# Ranking nanobody mutants against PrtN

The target is the pyocin activator protein PrtN from Gammaproteobacteria.

Target sequence: MKMNDVEVLTVALEGDLLKLHGPIMTGDHLLKALGYASQEALRQSIVRNTVPVPVFKMEKRRGYFVLVKDVANYLAQRRYAIKAGGSYID

Starting nanobody, numbered sequentially along its chain: QWQLVESGGGLVQAGGSLRLSCTASGFTISDFGVGWYRQTAGNEREWVAFINDVGRILYADSVKGRFTISRDNAKNTVYLQMNSLKPEDTAVYYCAAFHLLRGLTSWGQGTPVTVSS

Here is the predicted structure of the unmutated complex.
């Protein structure tokens, strides 16, 4: 039921994202996936500790990075939460 | 014409085995995540197993260790090997293919499985 819906959706979305991006996302793809308008908006969210997934830096690479696995899980949970309000579960 | 066709269902005694097939036509099944679902009369469809488009596999707890999902890209087919079958596995089994980023979903029409004691 609940775990099945979210877990299956997560694994399905993870596969699609892996084919497009590999195991990590950065740059504009990261911003759009998490709904940030700009790199500055993301940076402000990092400072405020409000980013919904773990963000990391990589040795010898500029910018912020997230795991596709974490993005997939976040997006699946968000999709399920919208549907899971009381009488709207399907 | 995009279709999924399930086959391999039937009547089997408890403890027995069946292999279900889900063959795609009109599209390449390995570009999709594929799930097996089952449904008994008067009940909601229950997820059973899933393989995503890069080969990651999940099972429902009720079938873990007994059922195996696999994919044969040359035959454009996903299989569900069902071992150690129990009467509670009796259902109509459906496969479904999903590509969530492209918003694509395709369902088969189902193959009935009956497990007798």
């Amino acid at each position: 039921m609940k775990m099945n819906d979210v877990e299956v959706l997560t694994v399905a979305l993870e596969g699609d994202l892996l084919k497009l991006h590999g195991p990590i996302m950065t740059g504009d793809h990261l911003l759009k996936a998490l709904g940030y308008a700009s790199q500055e908006a993301l940076r402000q969210s990092i400072v405020r500790n409000t980013v919904p997934v773990p963000v990391f830096k990589m040795e010898k690479r500029r910018g912020y990075f997230v795991l596709v696995k974490d993005v997939a899980n976040y997006l699946a949970q968000r999709r399920y939460a919208i549907k899971a309000g009381g009488s709207y579960i399907d | 014409q995009w279709q999924l066709v399930e086959s391999g269902g039937g009547l089997v005694q408890a403890g027995g085995s069946l292999r279900l097939s889900c063959t795609a036509s009109g599209f390449t099944i390995s570009d999709f995540g594929v799930g097996w679902y089952r449904q008994t009369a008067g009940n909601e469809r229950e997820w059973v197993a899933f393989i995503n488009d890069v080969g990651r596999i999940l099972y429902a707890d009720s079938v873990k260790g007994r059922f195996t999902i696999s994919r044969d890209n040359a035959k454009n087919t996903v299989y569900l090997q069902m071992n150690s079958l129990k009467p509670e596995d009796t259902a109509v089994y459906y496969c479904a293919a999903f590509h969530l980023l492209r918003g694509l979903t395709s369902w088969g029409q189902g193959t009935p499985v009956t497990v007798s004691s």

Every structure and binding verdict here is a computed prediction, and none is a measurement.

## 1. Asparagine 52 to histidine

Does changing the binder's asparagine 52 to histidine leave predicted binding better or worse?

Result: Worse. In CDR2, Asn52 rests against the target's Val11 and hydrogen bonds to its backbone. The mutant cannot be placed on the target reliably. A ring may fit poorly where the smaller amide reaches the helix backbone. The start remains the working design.

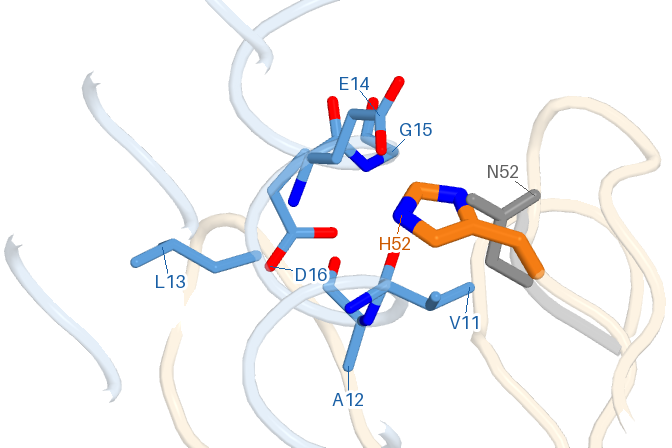
Asparagine 52 to histidine, overlaid on the earlier pose, with the old side chain gray, the new one orange and target residues Val11 through Asp16 blue. Throughout, dashed lines are the polar contacts of just the one model drawn; some don't hold up in repeat predictions, and the text doesn't count them.

## 2. Leucines 58 and 100 to phenylalanine

Do these two aromatic replacements make the binder stick better in the model?

Result: No, predicted binding worsens. Binder Leu58 lies against target Glu7, Val8 and Val11, while binder Leu100, in CDR3, meets target Leu9, Ala12 and Leu13. No dependable pose emerges with the rings. They may be too bulky, though either could be responsible.

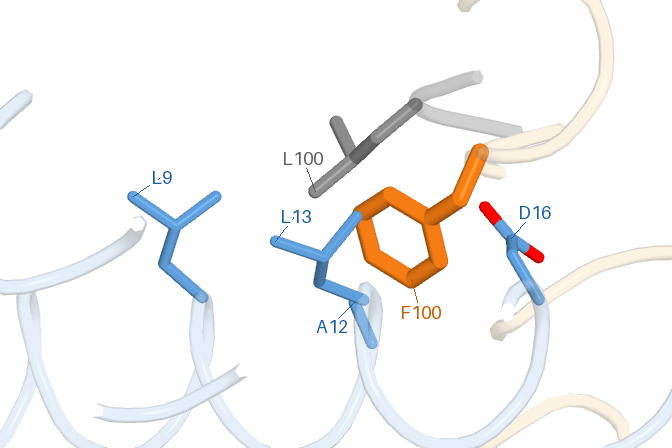
Leucine 100 to phenylalanine, overlaid on the earlier pose beside target Leu9, Ala12, Leu13 and Asp16.

## 3. Phenylalanine 50 and leucine 58 to methionine

Does methionine at both CDR2 positions improve predicted affinity?

Result: No, predicted affinity drops. The binder's Phe50 and Leu58 together cover the target's Val8 and Val11, with Phe50 also reaching Ala12. The mutant's placement is uncertain. Flexible methionines may cover this nonpolar patch less snugly than a ring and a branched chain.

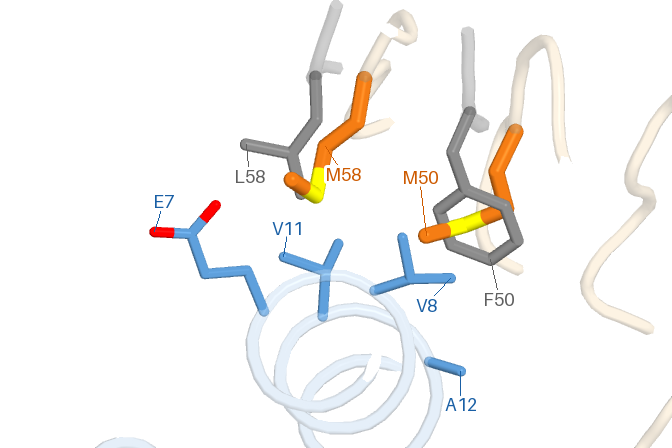
Phenylalanine 50 and leucine 58 to methionine, with target Glu7, Val8, Val11 and Ala12.

## 4. Phenylalanine 50 to methionine, asparagine 52 to valine, valine 54 to leucine

Does computed binding rise after these three CDR2 mutations?

Result: No, it falls. The binder gives up the ring over target Val8, Val11 and Ala12 and the amide that bonds to Val11's backbone, while lengthening the side chain beside target Gly15 and Lys19. Without a trustworthy pose, the cause stays open.

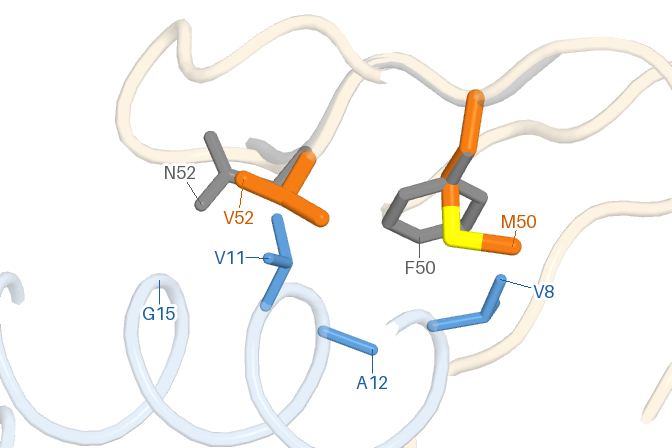
Phenylalanine 50 to methionine and asparagine 52 to valine, overlaid on the earlier pose with target Val8, Val11, Ala12 and Gly15.

## 5. Aspartate 53 to serine

Is this mutant predicted to bind better than the working design, worse, or the same?

Result: Better. Binder Asp53 hydrogen bonds to the backbone of target Asp16, but also brings a negative charge close to that residue's own. Serine bonds to the backbone of target Gly15 instead and stays against Lys19. Nearby, binder Asn52 gains contact with target Gly15, and binder Val54 with target Leu18. Relief of charge repulsion is a plausible reason for the gain. Ser53 joins the working design.

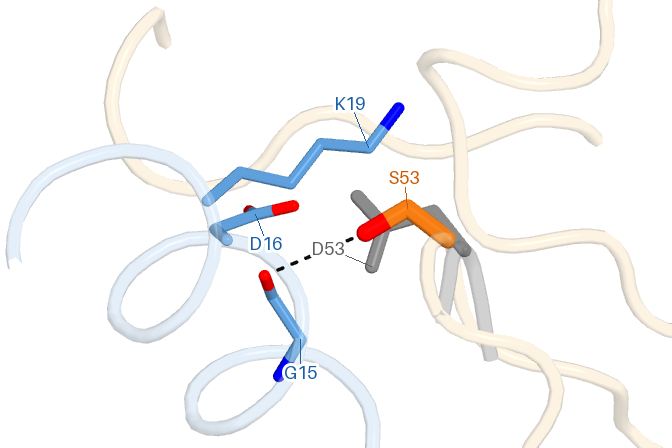
Aspartate 53 to serine, with target Gly15, Asp16 and Lys19.

## 6. Phenylalanine 98 to valine

What is the likely effect of shrinking this CDR3 side chain?

Result: Likely no real change in predicted binding. Binder Phe98 touches target Met3, whereas valine only grazes target Asp16. The ring's contact seems to be worth little. The working design keeps Phe98.

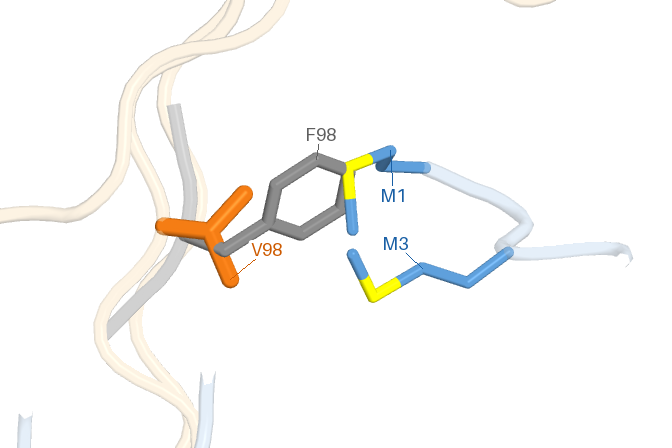
Phenylalanine 98 to valine, with target Met1 and Met3.

## 7. Leucine 100 to isoleucine, arginine 102 to leucine

Do these CDR3 mutations leave modelled binding better or worse?

Result: Better. Binder Ile100 keeps leucine's contacts with target Ala12 and Leu13 and its backbone hydrogen bond to Asp16, and also reaches Leu9. Binder position 102 has no lasting target contact with either side chain. That points toward a better fit at 100, although this pair alone cannot establish it. Both mutations are carried forward.

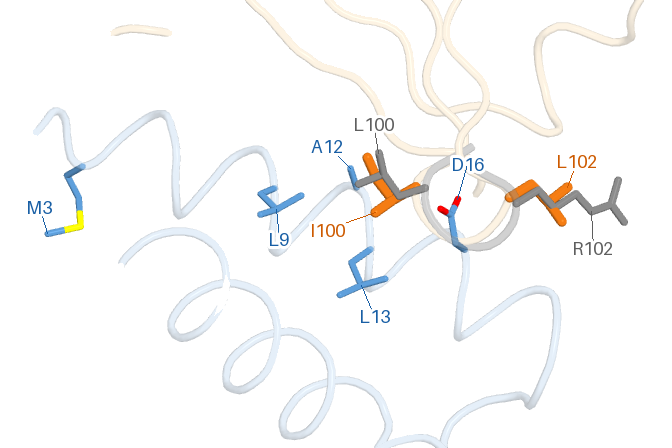
Leucine 100 to isoleucine and arginine 102 to leucine, with target Met3, Leu9, Ala12, Leu13 and Asp16.

## 8. Aspartate 31 to phenylalanine, leucine 101 to aspartate

Would you expect this pair to make the binder stick better?

Result: No, predicted binding is far worse. In CDR1, Asp31 loses its salt bridge to target Lys19. Binder Leu101 lies against target Asp16, Leu17 and Leu20, and bonds to Asp16 through its backbone; aspartate merely brushes Leu20. Other contacts shift too, with binder Phe98 replacing Ile100 against target Leu9. Both the lost charge pair and an acid beside the target's leucines could be costly.

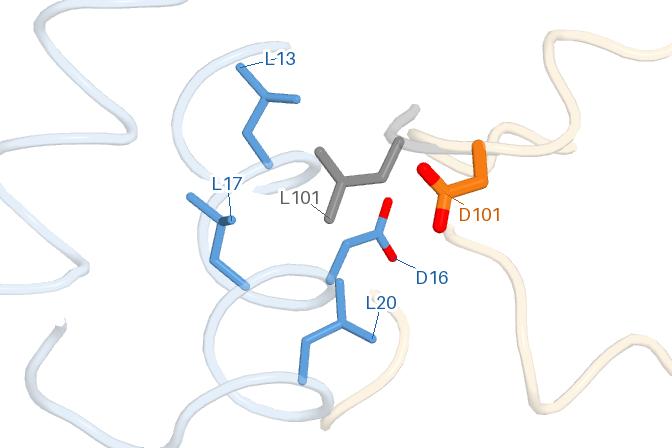
Leucine 101 to aspartate, with target Leu13, Asp16, Leu17 and Leu20.

## 9. Valine 54 to glycine, histidine 99 to serine

Do these smaller residues improve computed affinity?

Result: No, it drops sharply. Binder Val54 leans on target Leu18 and Lys19, and glycine keeps no stable contact. Binder His99 rests on target Asp16, which serine scarcely reaches. Both loops give up contact, which probably explains the loss, but their shares are unknown.

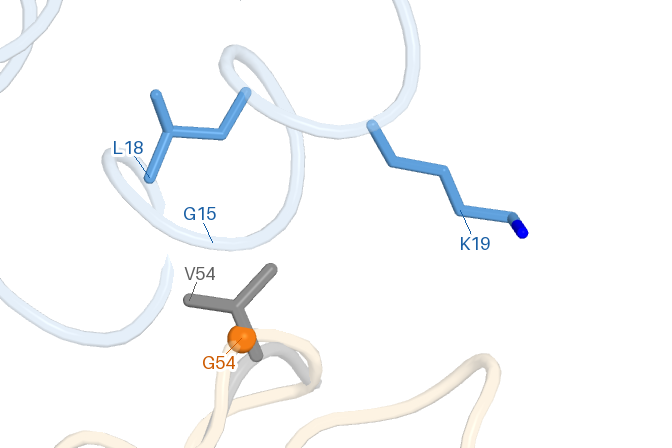
Valine 54 to glycine, with target Gly15, Leu18 and Lys19.

## 10. Serine 30 to leucine, valine 54 to isoleucine

Does predicted binding rise with these larger side chains?

Result: No, it falls. Binder position 30 goes from skimming target Lys19 to hydrogen bonding with it through the backbone. Binder Ile54 keeps valine's contacts with target Leu18 and Lys19 and adds Gly15. These added contacts do not explain the decline.

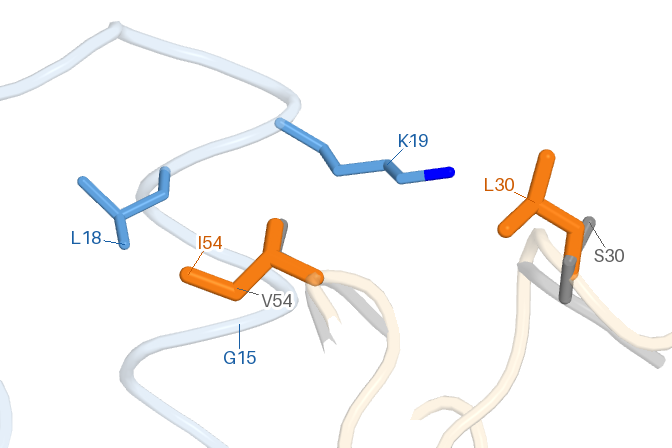
Valine 54 to isoleucine and serine 30 to leucine, with target Gly15, Leu18 and Lys19.

## 11. Serine 53 to glutamate, leucine 58 to serine, histidine 99 to glutamate

Is this mutant's predicted binding better than the working design's, worse, or the same?

Result: Far worse. The model finds no convincing arrangement. Binder Ser53 sits by target Gly15 and binder His99 against target Asp16, so glutamates there may be repelled by Asp16. Serine at 58 also removes the nonpolar cover over target Val8 and Val11. Any of these could contribute.

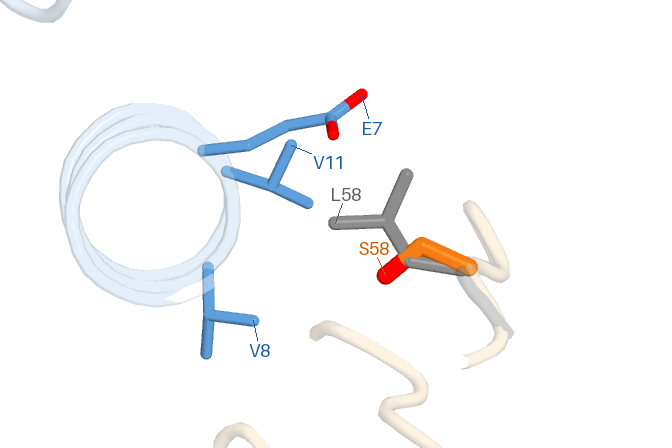
Leucine 58 to serine, overlaid on the earlier pose with target Glu7, Val8 and Val11.

## 12. Isoleucine 100 to proline, leucine 101 to tryptophan

What is the likely effect of changing these CDR3 neighbours?

Result: Likely a large loss in predicted binding. Binder Ile100 and Leu101 both hydrogen bond to target Asp16 through their backbones, while their side chains meet the surrounding leucines. The mutant has no reliable pose. Proline lacks a backbone amide hydrogen and tryptophan needs much more room, so either might disrupt this arrangement.

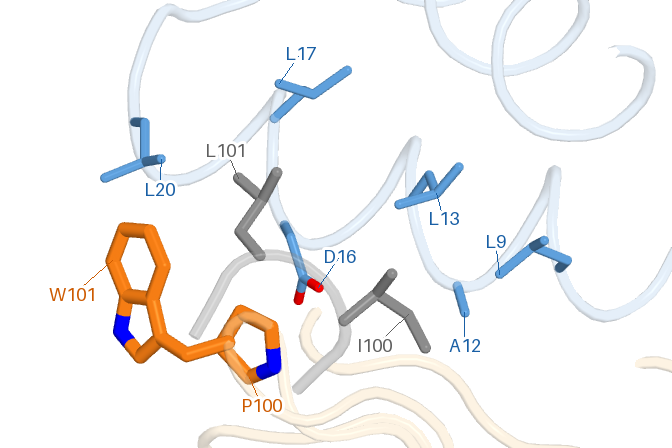
Isoleucine 100 to proline and leucine 101 to tryptophan, with target Leu9, Ala12, Leu13, Asp16, Leu17 and Leu20.

## 13. Serine 30 to aspartate, arginine 56 to methionine, leucine 101 to tyrosine

Does this mutation in each CDR leave predicted binding better or worse?

Result: Much worse. Binder Asp30 gains a backbone hydrogen bond to target Lys19. However, Met56 only touches target Glu14, where arginine forms a salt bridge and also reaches Val11. Binder Tyr101 retains target Leu20 but loses Asp16 and Leu17, and binder Phe98 takes over target Leu9 and Ala12 from Ile100. The lost salt bridge and rearranged CDR3 contacts are both plausible causes.

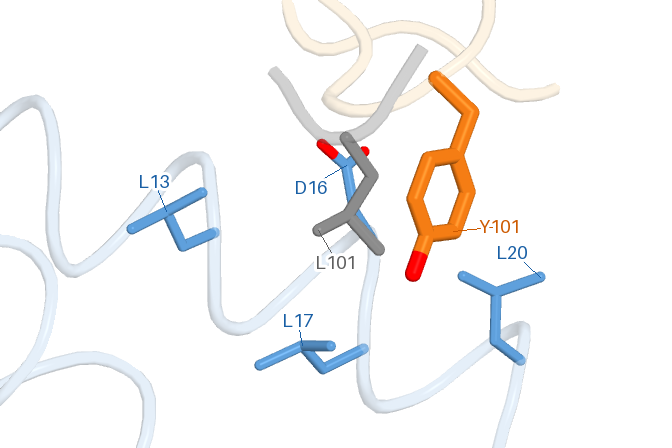
Leucine 101 to tyrosine, with target Leu13, Asp16, Leu17 and Leu20.

## 14. Isoleucine 100 to phenylalanine

Does a ring here, on its own, make the binder stick better in the model?

Result: No, predicted binding worsens. Binder Phe100 keeps target Leu9, Ala12 and the backbone bond to Asp16, but loses isoleucine's contact with Leu13. Shape appears to matter more here than hydrophobic bulk.

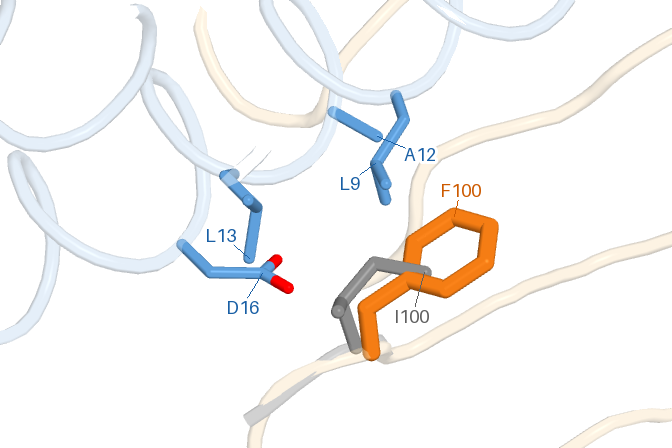
Isoleucine 100 to phenylalanine, with target Leu9, Ala12, Leu13 and Asp16.

## 15. Isoleucine 100 to leucine

Does returning to leucine improve predicted affinity?

Result: No, it drops. The side chain leaves target Leu9 and Ala12 for Asp16 and Leu17, keeping Leu13. Binder Ser53 gains a hydrogen bond to target Asp16, but binder Leu101 loses its backbone bond to that residue and His99 loses its contact. Since the binder's Leu102 stays in place, this isolates isoleucine's advantage over leucine, perhaps a matter of where the side chain branches.

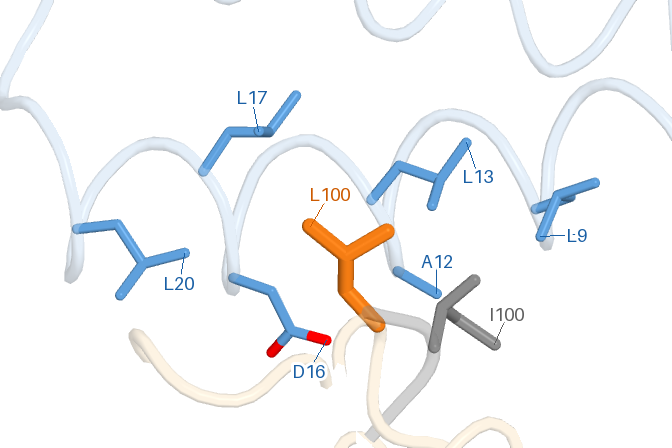
Isoleucine 100 to leucine, with target Leu9, Ala12, Leu13, Asp16, Leu17 and Leu20.

## 16. Asparagine 52 to tyrosine, serine 53 to lysine

Does modelled binding rise after these CDR2 mutations?

Result: No, it falls steeply. Binder Asn52 and Ser53 hydrogen bond to the target backbone at Val11 and Gly15, and the mutant cannot be positioned with confidence. Glycine lets a loop come very close to a helix, which probably leaves little room for long side chains, even a lysine that might attract target Asp16.

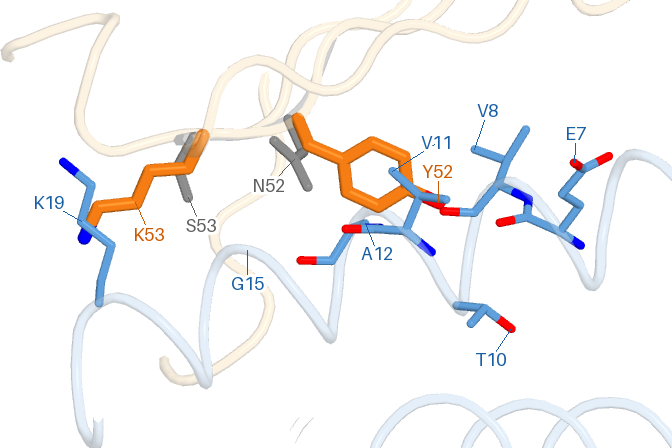
Asparagine 52 to tyrosine and serine 53 to lysine, overlaid on the earlier pose with target residues including Val11, Ala12, Gly15 and Lys19.

## 17. Serine 53 to valine, phenylalanine 98 to valine, isoleucine 100 to threonine

Is this mutant predicted to bind better than the working design, worse, or the same?

Result: Better. Binder Val53 trades serine's hydrogen bond for close contact with target Gly15 and still meets Lys19. Binder Thr100, branched like isoleucine, gives up target Leu9 but keeps Ala12, Leu13 and the backbone bond to Asp16, adding a side-chain hydrogen bond to Asp16. Binder Val98 just skims that aspartate, replacing a ring that by now has no consistent contact.

Elsewhere, binder Val54 leaves target Lys19, while target Asp16 loses its contact with binder His99 and its bond to Leu101's backbone. The new fit at 53 and hydrogen bond at 100 may outweigh these losses, but no single mutation can take the credit. All three enter the working design.

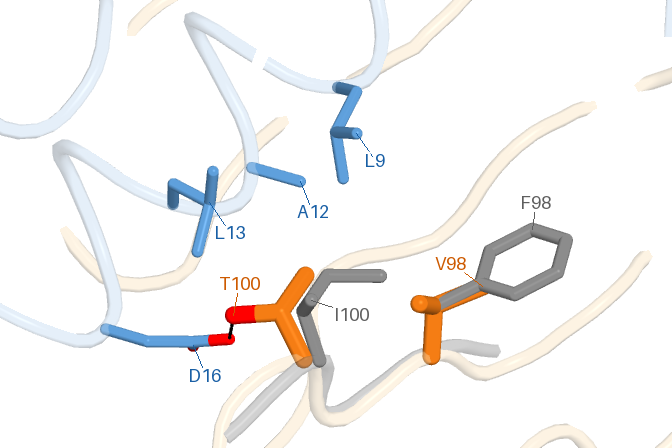
Isoleucine 100 to threonine and phenylalanine 98 to valine, with target Leu9, Ala12, Leu13 and Asp16.

## 18. Valine 53 to histidine, threonine 100 to tryptophan

What is the likely effect of rings at both positions?

Result: Likely a large loss in predicted binding. Binder His53 keeps target Gly15 and trades Lys19 for a hydrogen bond to Asp16. Binder Trp100 reaches target Leu9 and keeps its backbone bond, but loses Ala12, Leu13 and threonine's side-chain bond to Asp16. Although binder His99 and Leu101 gain contacts, the rings may fit poorly so near the helix. Neither mutation is kept.

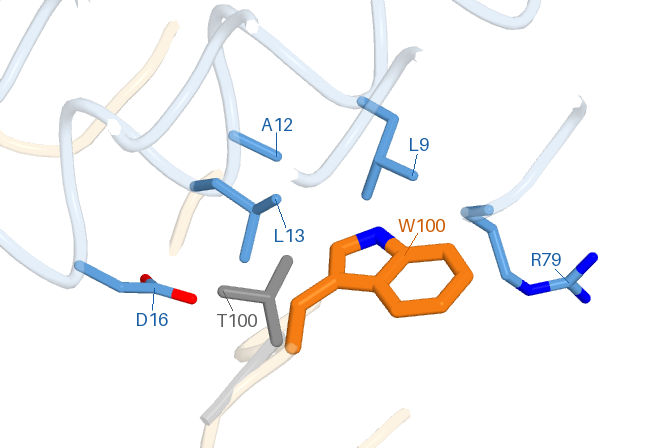
Threonine 100 to tryptophan, with target Leu9, Ala12, Leu13, Asp16 and Arg79.

## What the predictions favor

The best design is mutant 17, which has a confidently modelled interface and is predicted to bind far better than the start. Its net mutations are aspartate 53 to valine, phenylalanine 98 to valine, leucine 100 to threonine and arginine 102 to leucine.

Final sequence: QWQLVESGGGLVQAGGSLRLSCTASGFTISDFGVGWYRQTAGNEREWVAFINVVGRILYADSVKGRFTISRDNAKNTVYLQMNSLKPEDTAVYYCAAVHTLLGLTSWGQGTPVTVSS

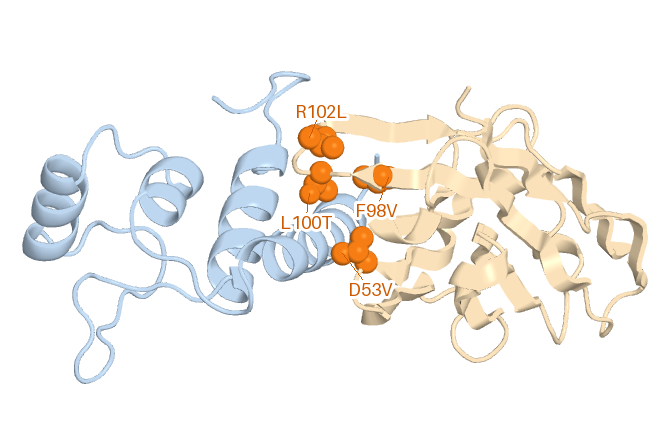
The whole final complex, with the target pale blue, the binder pale orange and side chains that differ from the start as orange spheres.

The predictions favor a binder that follows the target's helical surface from Asn4 to Lys19. Binder Trp47, Phe50 and Leu58 supply nonpolar cover around target Val8, with the latter two and Arg56 also meeting Val11. At the edges, binder Asp31 pairs with target Lys19 and binder Glu44 with target Lys2. None of these binder positions is tested alone.

Near target Gly15, the predictions favor compact, uncharged binder residues: asparagine at 52 to reach the helix backbone, serine or valine at 53, and valine at 54 against target Leu18. In CDR3, they favor isoleucine or threonine at 100, both branched close to the backbone, covering target Ala12 and Leu13 while the main chain bonds to Asp16. Leucine at 101 covers target Leu17, and every mutant replacing it ranks far worse, though always alongside other mutations.

The predictions argue against acidic side chains near target Asp16, rings at binder positions 52, 53, 100 and 101, and stripping away the nonpolar side chains at 54 and 58. Those warnings are firmest for histidine at 52, aspartate at 53 and phenylalanine at 100, where single mutations isolate the effect.